The target is a DUF1398 domain-containing protein from Pseudomonadota.

Target sequence: MNDKQKATARSCLEGAEGEAMTFPQIIGTLMEAGFESYAIDFRRATAVYYLADGESIELPTHRVHAAVAPIFDVALMQAAIREAQQLASGYSYKAFCEKAVSAGCAGYIVSFSGRRALYIGRTAETHVERFPNQ

Starting minibinder sequence: NNINAEGLTEKEKREARRFFQKNLRDAQEHLEKVKRKGKDDKRSRMTKEILSWLAKFYEEELKALD

Predicted structure:
């Protein structure tokens, strides 16, 4: 992984957490740099960005200070996702993370090649959000 | 995933419109950038597909507000 790719991952994480980049900007920038997927771990407070060959960079995220709820509540997870996708007023990435953690989400993966996001609870229960086809 | 404008205040509609307009513009600009490069490899095709989907999603959300 070259220094430009590392800088791109750092910039996109900062852009997401500081609300300086929109989701299309982040996704387009990551894909153009050659990233295939990224994973967020709320318990470790880390983000890992993966190239298609398996190389990766791990970066520290802001920490959600609430404990991940022990029960994975799919309805609450879906509500948090819909709010992030559909209603912007007063919404932030920090708020999304807090709601995801309250819903029992220990982390999630966004896979561009898989065209989906996978949300994972402490029980290994999961919720999959597929990118829609046209 | 289309937003239903039913139940939104006028302020909420204006804020949602600005959000979707910004996201639409950003998706379209990035899509144009990828198209101008002219690459036809797997990554470029995937990028165009995902950005096209995002642009369409925000277009639909804007239409639903009006």
């Amino acid at each position: 992984m070259n220094d430009k790719q590392k800088a791109t991952a750092r910039s996109c994480l900062e852009g997401a957490e500081g609300e300086a980049m929109t989701f299309p900007q982040i996704i387009g920038t990551l894909m153009e740099a050659g990233f295939e997927s990224y994973a967020i771990d709320f318990r470790r407070a880390t983000a890992v960005y993966y190239l298609a060959d398996g190389e990766s960079i791990e970066l520290p995220t802001h920490r959600v200070h609430a404990a991940v709820a022990p029960i994975f509540d799919v309805a609450l997870m879906q509500a948090a996702i819909r709010e992030a996708q559909q209603l912007a007023s007063g919404y932030s990435y920090k708020a999304f993370c807090e709601k995801a953690v309250s819903a029992g989400c220990a982390g999630y993966i966004v896979s561009f090649s898989g065209r989906r996001a996978l949300y994972i609870g402490r029980t290994a229960e999961t919720h999959v959000e597929r990118f829609p086809n046209q | 995933n289309n937003i239903n404008a039913e139940g939104l205040t006028e302020k909420e509609k204006r804020e949602a419109r600005r959000f979707f307009q910004k996201n639409l513009r950003d998706a379209q600009e990035h899509l144009e950038k990828v198209k101008r490069k002219g690459k036809d490899d797997k990554r470029s095709r995937m990028t165009k597909e995902i950005l096209s989907w995002l642009a369409k999603f925000y277009e639909e959300e804007l239409k639903a507000l009006d």

None of these binders has been made or tested, so every structure and effect on binding is a prediction.

## Mutant 1

Q: Is the substitution A27W predicted to strengthen binding to the target?

A: No, predicted binding gets far weaker. In the binder's first helix, A27 rests against target P24. With tryptophan there, no reliable binding pose emerges, which suggests too little room for a large ring. The starting design remains the parent sequence, the best so far and the basis for the next mutant.

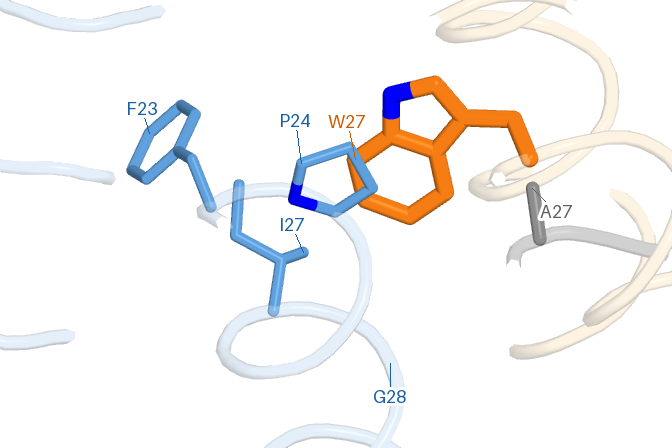
A27W is shown near target F23, P24, I27 and G28, with the old side chain gray, the new one orange and target residues blue. In every panel, a dashed line is a polar contact in that particular model; the text follows the consensus of the predictions, so the two can differ.

## Mutant 2

Q: In which direction do D26S, T47L, L51N and W53S together push predicted binding?

A: Downward, so none is kept. Binder S26 preserves the hydrogen bond to target T22, and L47 still lies against target M31. However, N51 only grazes target P24, and S53 gives up tryptophan's packing against target F131 and P132. Other contacts shift too, and no single substitution can be blamed.

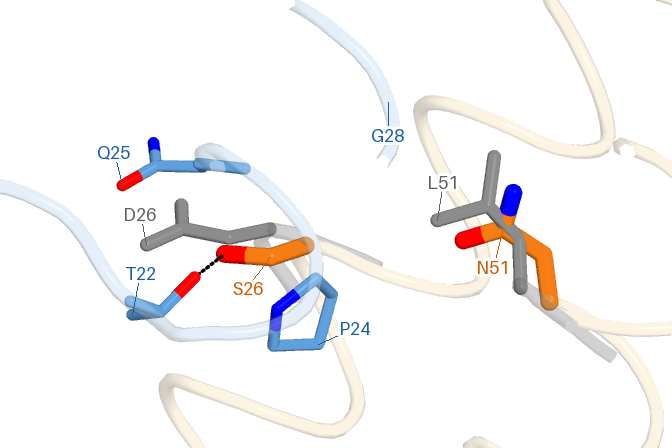
D26S and L51N are shown with target T22, P24, Q25 and G28.

## Mutant 3

Q: Are E15N, F19M, A27I and H30K expected to increase affinity?

A: No; a large decrease is expected. In the parent sequence, E15 hydrogen-bonds to target S89 and H30 to the backbone of target G28, while F19 skims target Q85. The mutant cannot be placed reliably. Isoleucine at binder position 27 may crowd target P24, as tryptophan may, but its effect is not isolated.

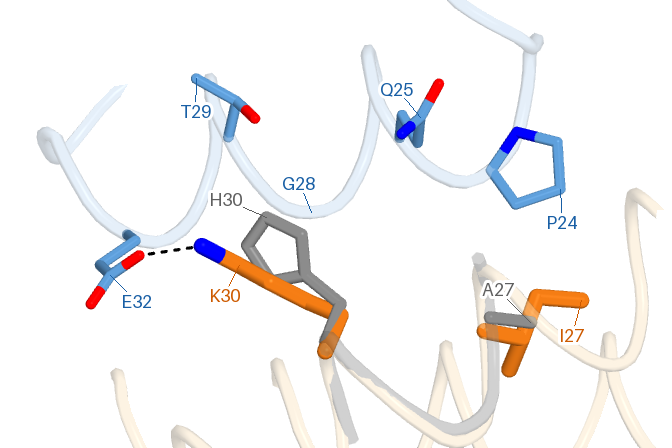
H30K and A27I appear beside target P24, Q25, G28, T29 and E32.

## Mutant 4

Q: Would H30R make the binder better?

A: Probably not; predicted binding looks worse. Binder H30 lies against target G28 and hydrogen-bonds to its backbone. Arginine trades these contacts for a hydrogen bond to target T29 and a salt bridge with target E32. Glycine leaves the backbone exposed, and histidine's close fit there seems more valuable than polar contacts made by a long, flexible side chain.

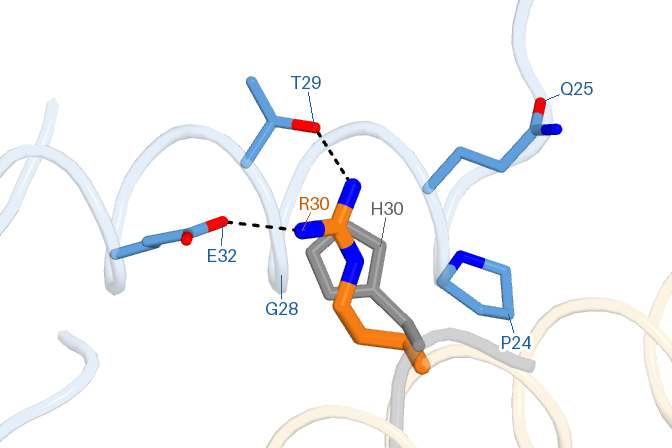
H30R is drawn with target G28, T29, E32 and nearby residues.

## Mutant 5

Q: Would L51D help or hurt the predicted interaction?

A: Hurt, severely. L51, in the binder's second helix, only brushes target P24 and G28, yet aspartate leaves no dependable pose. Burying a charge may be costly here, or leucine may support the binder's own fold.

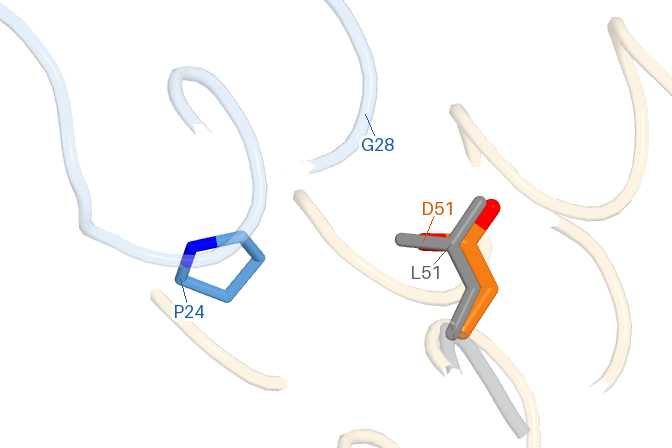
L51D is laid onto the parent's pose near target P24 and G28.

## Mutant 6

Q: Does N23I strengthen the modelled binding?

A: No, it stays about the same, and the parent sequence stands. Both side chains sit against target T22 and P24, suggesting that this contact does not require asparagine's amide. Elsewhere, binder L51 settles against target P24, while binder Y58 leaves that proline and hydrogen-bonds to the backbone of target Q85.

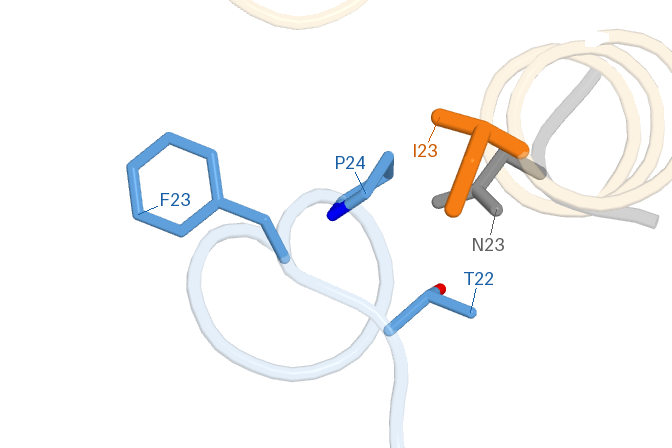
N23I appears beside target T22, F23 and P24.

## Mutant 7

Q: In which direction do N2R, K22A, R43V and Y58F push predicted binding?

A: Downward. Three side chains shrink and lose packing: binder position 22 with target T22, 43 with target G34, and 58 with target P24. Binder R2 only just reaches target Q86. New contacts from binder I3 to target Q86 and binder W53 to target N133 apparently do not compensate, though the individual costs are unknown.

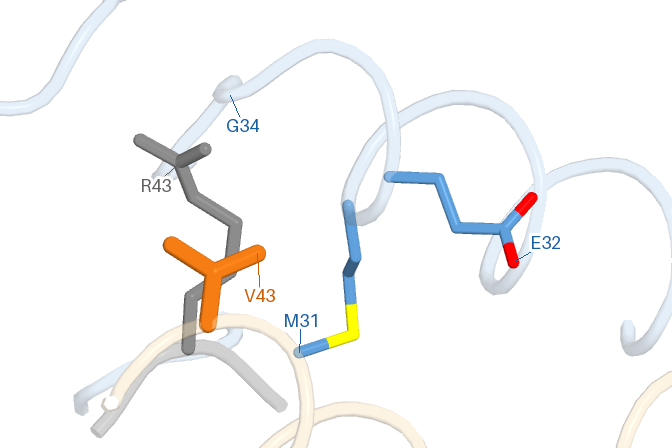
R43V is shown with target M31, E32 and G34.

## Mutant 8

Q: Are F19N, F20S, E49D and I50F expected to increase affinity?

A: No; a steep drop is expected, with no trustworthy pose. In the parent sequence, F19 and F20 face target Q85 and Q86, E49 forms a salt bridge with target R115, and I50 nestles among target M31, F112 and F131. Removing two rings, shortening the acid or overfilling the hydrophobic patch could each contribute.

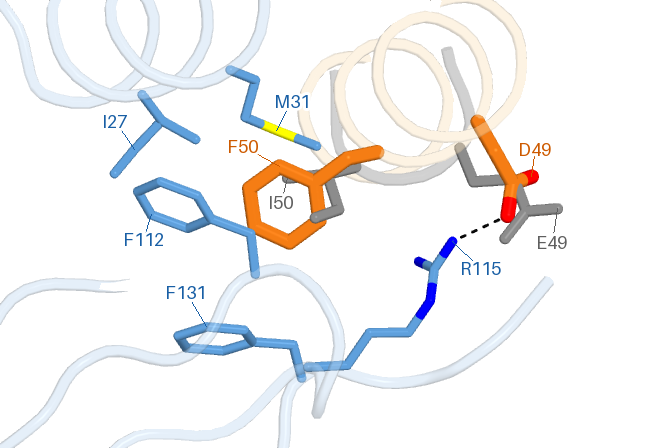
I50F and E49D are drawn with target I27, M31, F112, R115 and F131.

## Mutant 9

Q: Would N1H, E15L, H30K and K33R make the binder better?

A: Probably not; it looks far worse, with no clear predicted binding mode. Binder N1 and K33 have little target contact to lose. Leucine, however, cannot reproduce E15's hydrogen bond to target S89, and lysine lacks the H30 ring that covers target G28. Those two substitutions are plausible causes, but neither is isolated.

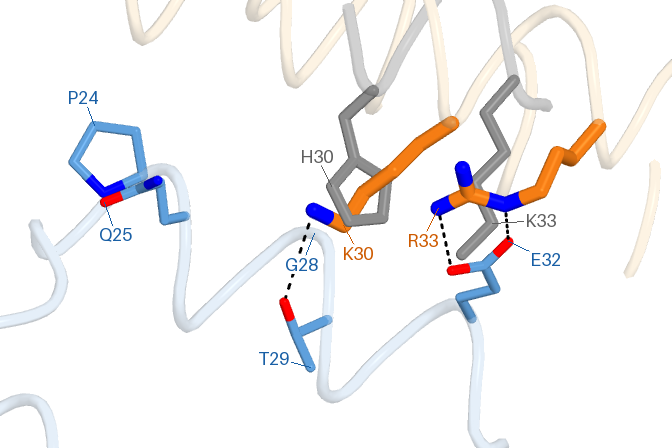
H30K and K33R appear with target G28, T29, E32 and nearby residues.

## Mutant 10

Q: Would H30N, M46F, E49Q and Y58A help or hurt the predicted interaction?

A: Hurt, greatly, leaving the pose uncertain. All four parent residues engage the target: H30 at G28, M46 at F112, S113 and R115, E49 at R115, and Y58 at P24. Neutral glutamine cannot keep the salt bridge, and phenylalanine is less pliable than methionine, but the loss belongs to the set.

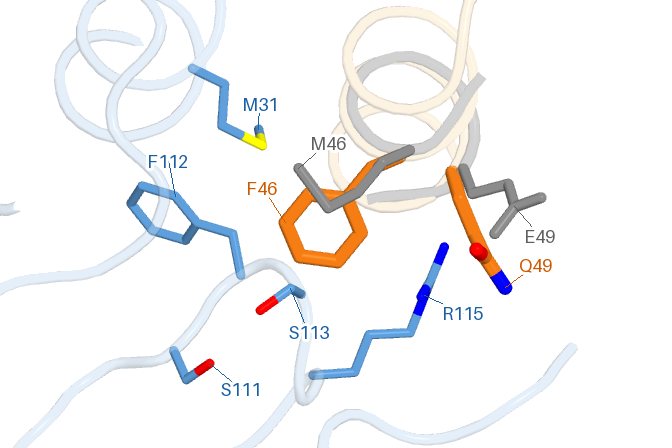
M46F and E49Q are laid onto the parent's pose near target M31, F112, S113 and R115.

## Mutant 11

Q: Do E15D, D26E, R43E and M46Y strengthen the modelled binding?

A: No, it gets much weaker, and no convincing complex forms. Binder E15 and D26 hydrogen-bond to target S89 and T22, and swapping the acids keeps their charge but alters their reach. R43E also reverses a charge beside target G34, and M46Y adds bulk near target F112. Any of these could matter.

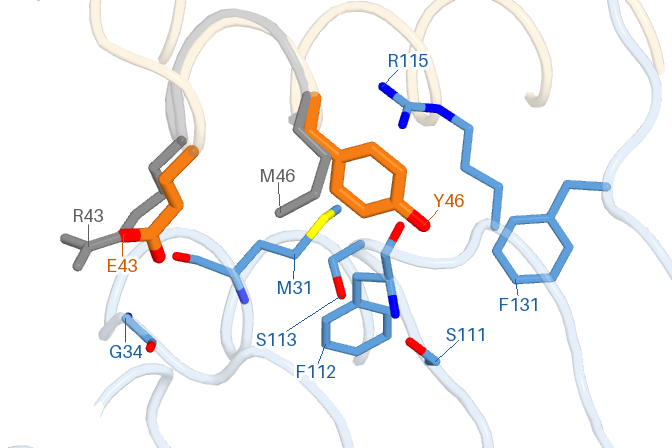
M46Y and R43E are laid onto the parent's pose near target M31, G34, F112, S113 and R115.

## Mutant 12

Q: In which direction do F20M, K22M, D26L and K33R push predicted binding?

A: Sharply downward, with no reliable placement. In the parent sequence, F20 touches target Q86, K22 leans on target T22, and D26 hydrogen-bonds to that same threonine. The mutant replaces both charged neighbours of the threonine with nonpolar side chains, which may suit its hydroxyl poorly.

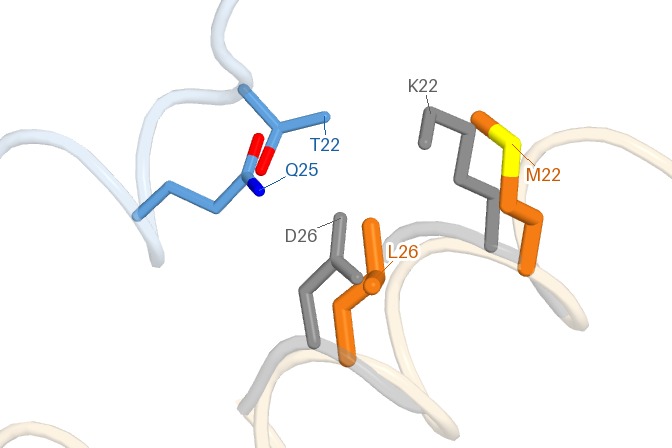
D26L and K22M are shown with target T22 and Q25.

## Mutant 13

Q: Is D26L alone expected to increase affinity?

A: No; a large decrease is expected. This substitution is enough to lose a dependable pose. Leucine is close to aspartate in shape but cannot hydrogen-bond to target T22, so that bond probably matters. Consistent with this, mutant 2 keeps both the bond and a pose with serine here.

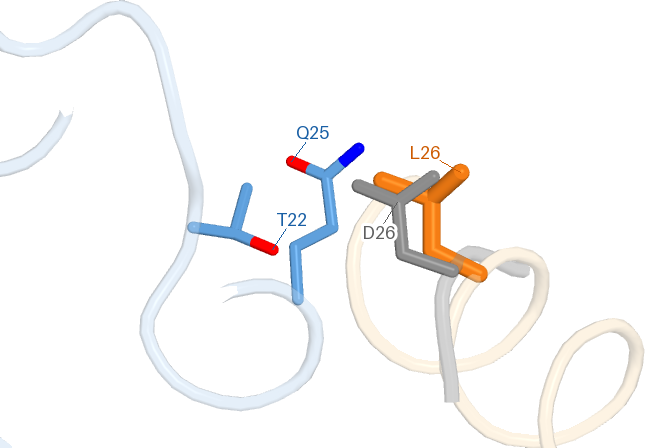
D26L appears beside target T22 and Q25.

## Mutant 14

Q: Would L51F make the binder better?

A: Probably not; predicted binding looks far worse. Leucine's light touch on target P24 and G28 gives way to an uncertain pose. Since both aspartate and phenylalanine fare badly, this binder position seems sensitive to bulk as well as charge.

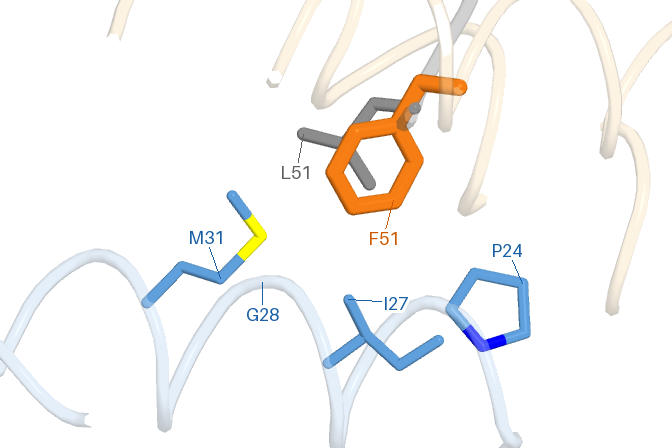
L51F is drawn with target P24, I27, G28 and M31.

## Mutant 15

Q: Would W53A help or hurt the predicted interaction?

A: Help, greatly, and W53A enters the parent sequence. Tryptophan lies against target F131 and P132, whereas alanine keeps only P132. Elsewhere, binder I3 gains contact with target Q85 and Q86, and binder E15 bonds to the backbone of target S89, while binder M46 and F57 lose target F112 and Q85, respectively.

Removing the large ring may let the whole binder seat better. W53S also removes it in the poorer mutant 2, but three other substitutions there could mask a benefit.

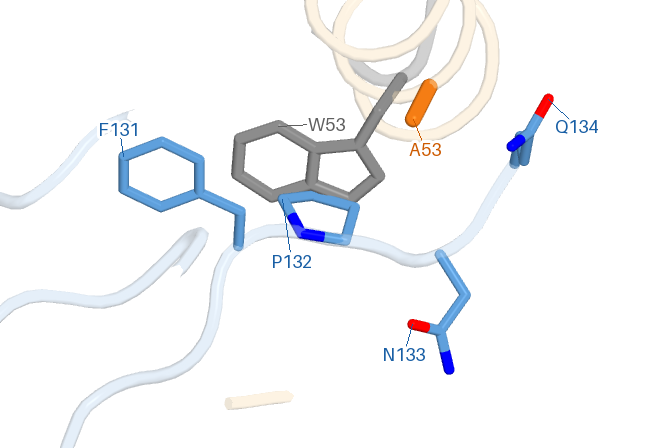
W53A is shown with target F131, P132, N133 and Q134.

## Mutant 16

Q: Do V34T, R43K, T47I and L54F strengthen the modelled binding?

A: Yes, it gets stronger, and all four join W53A in the parent sequence. Binder F54 keeps target F23 and P132, loses P24, and gains I27 and F131, a hydrophobic group well suited to an aromatic ring. Binder I47 adds target E32 to its M31 contact. K43 hydrogen-bonds to the target backbone at E32, where R43 uses M31, and T34 loosens valine's contact with target E32. Broader nonpolar packing may explain the gain, but no substitution earns the credit alone.

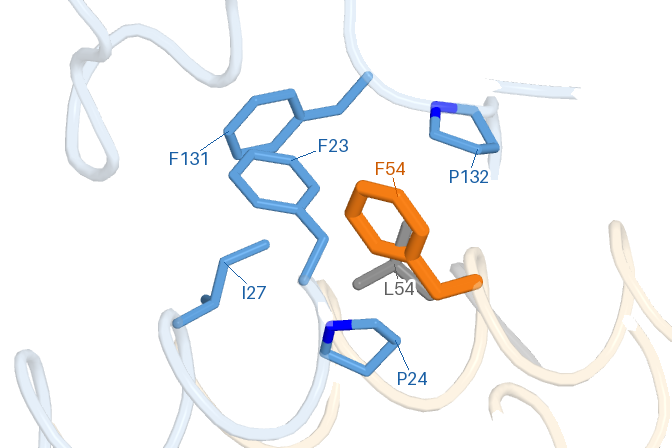
L54F appears among target F23, P24, I27, F131 and P132.

## Mutant 17

Q: In which direction does K33R push predicted binding?

A: Nowhere much; it stays put, and lysine is retained. Neither side chain makes a lasting target contact, and the positive charge is preserved. Binder Y58 loses its contact with target P24 at no apparent cost.

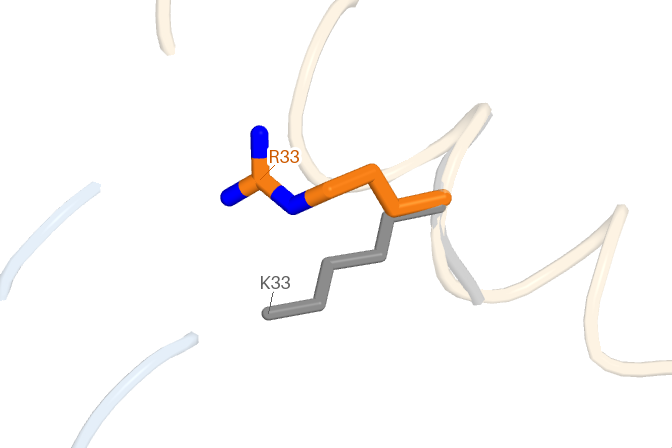
K33R is shown with no target residue close enough to be drawn.

## Mutant 18

Q: Is F57H expected to increase affinity?

A: No; little change is expected, so F57 stays. Both rings rest against target P132, suggesting that a more polar ring serves about equally well. Binder L51 gains contact with target I27 without a clear benefit.

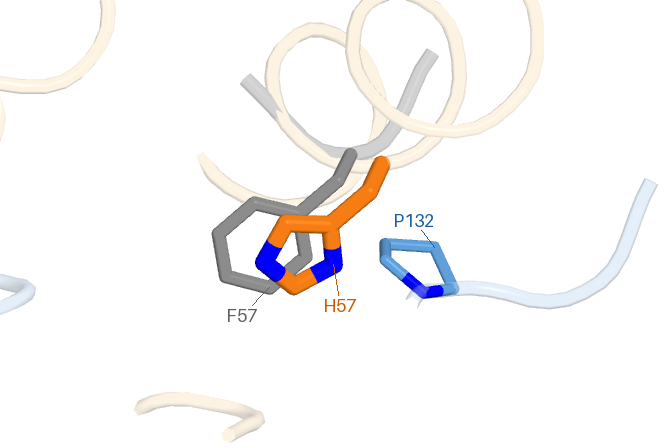
F57H is drawn beside target P132.

## Mutant 19

Q: Would K56T make the binder better?

A: Probably not; predicted binding looks essentially unchanged, and K56 stays. Lysine only grazes target Q134 and threonine makes no consistent contact, so little seems to be at stake.

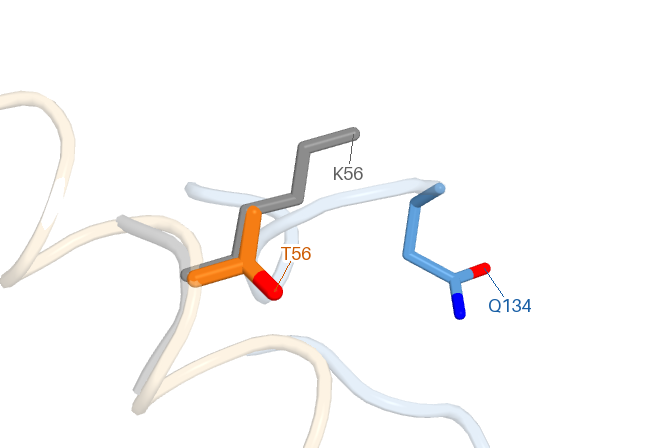
K56T appears near target Q134.

## The resulting design

The best design carries V34T, R43K, T47I, W53A and L54F. It is predicted to bind far better than the start, with a confidently modelled interface.

Final sequence: NNINAEGLTEKEKREARRFFQKNLRDAQEHLEKTKRKGKDDKKSRMIKEILSAFAKFYEEELKALD

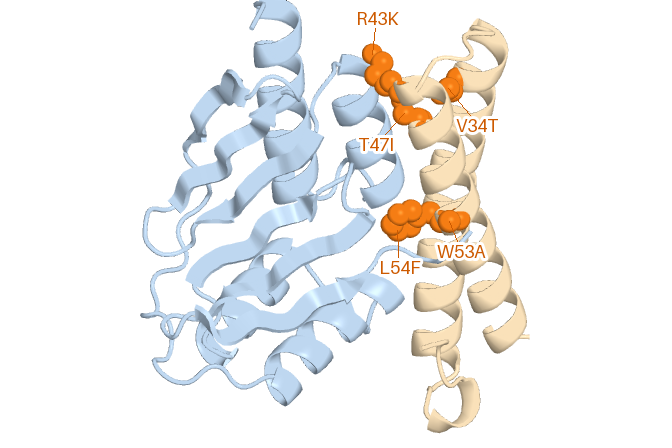
The whole final complex shows the target in pale blue, the binder in pale orange and the side chains that differ from the start as orange spheres.

## What this target wants from a binder

On the binder's first helix, the predictions favor a close fit to the target stretch from T22 to G28. That means aspartate at 26 to hydrogen-bond with target T22, a small alanine at 27 against target P24, and histidine at 30 on the backbone of target G28. Binder E15 and K37 add polar links to target S89 and E32, while F19 and F20 lie against target Q86.

On the second helix, they favor nonpolar side chains of fitting size. Binder M46, I47 and I50 gather around target M31, with I50 also reaching target F112 and F131. Leucine suits position 51, alanine far outperforms tryptophan at 53, and F54 spans target F23, I27, F131 and P132. Binder E49 supplies the acid for target R115. Of these positions, only 51 and 53 are varied alone, so the other preferences are less certain.

The predictions argue against bulk at binder position 27, leucine at 26, arginine at 30, and an acid or aromatic ring at 51, whereas the single substitutions tried at 23, 33, 56 and 57 are tolerated. Overall, they favor side chains that match the available space and preserve the hydrogen bonds to target T22 and G28.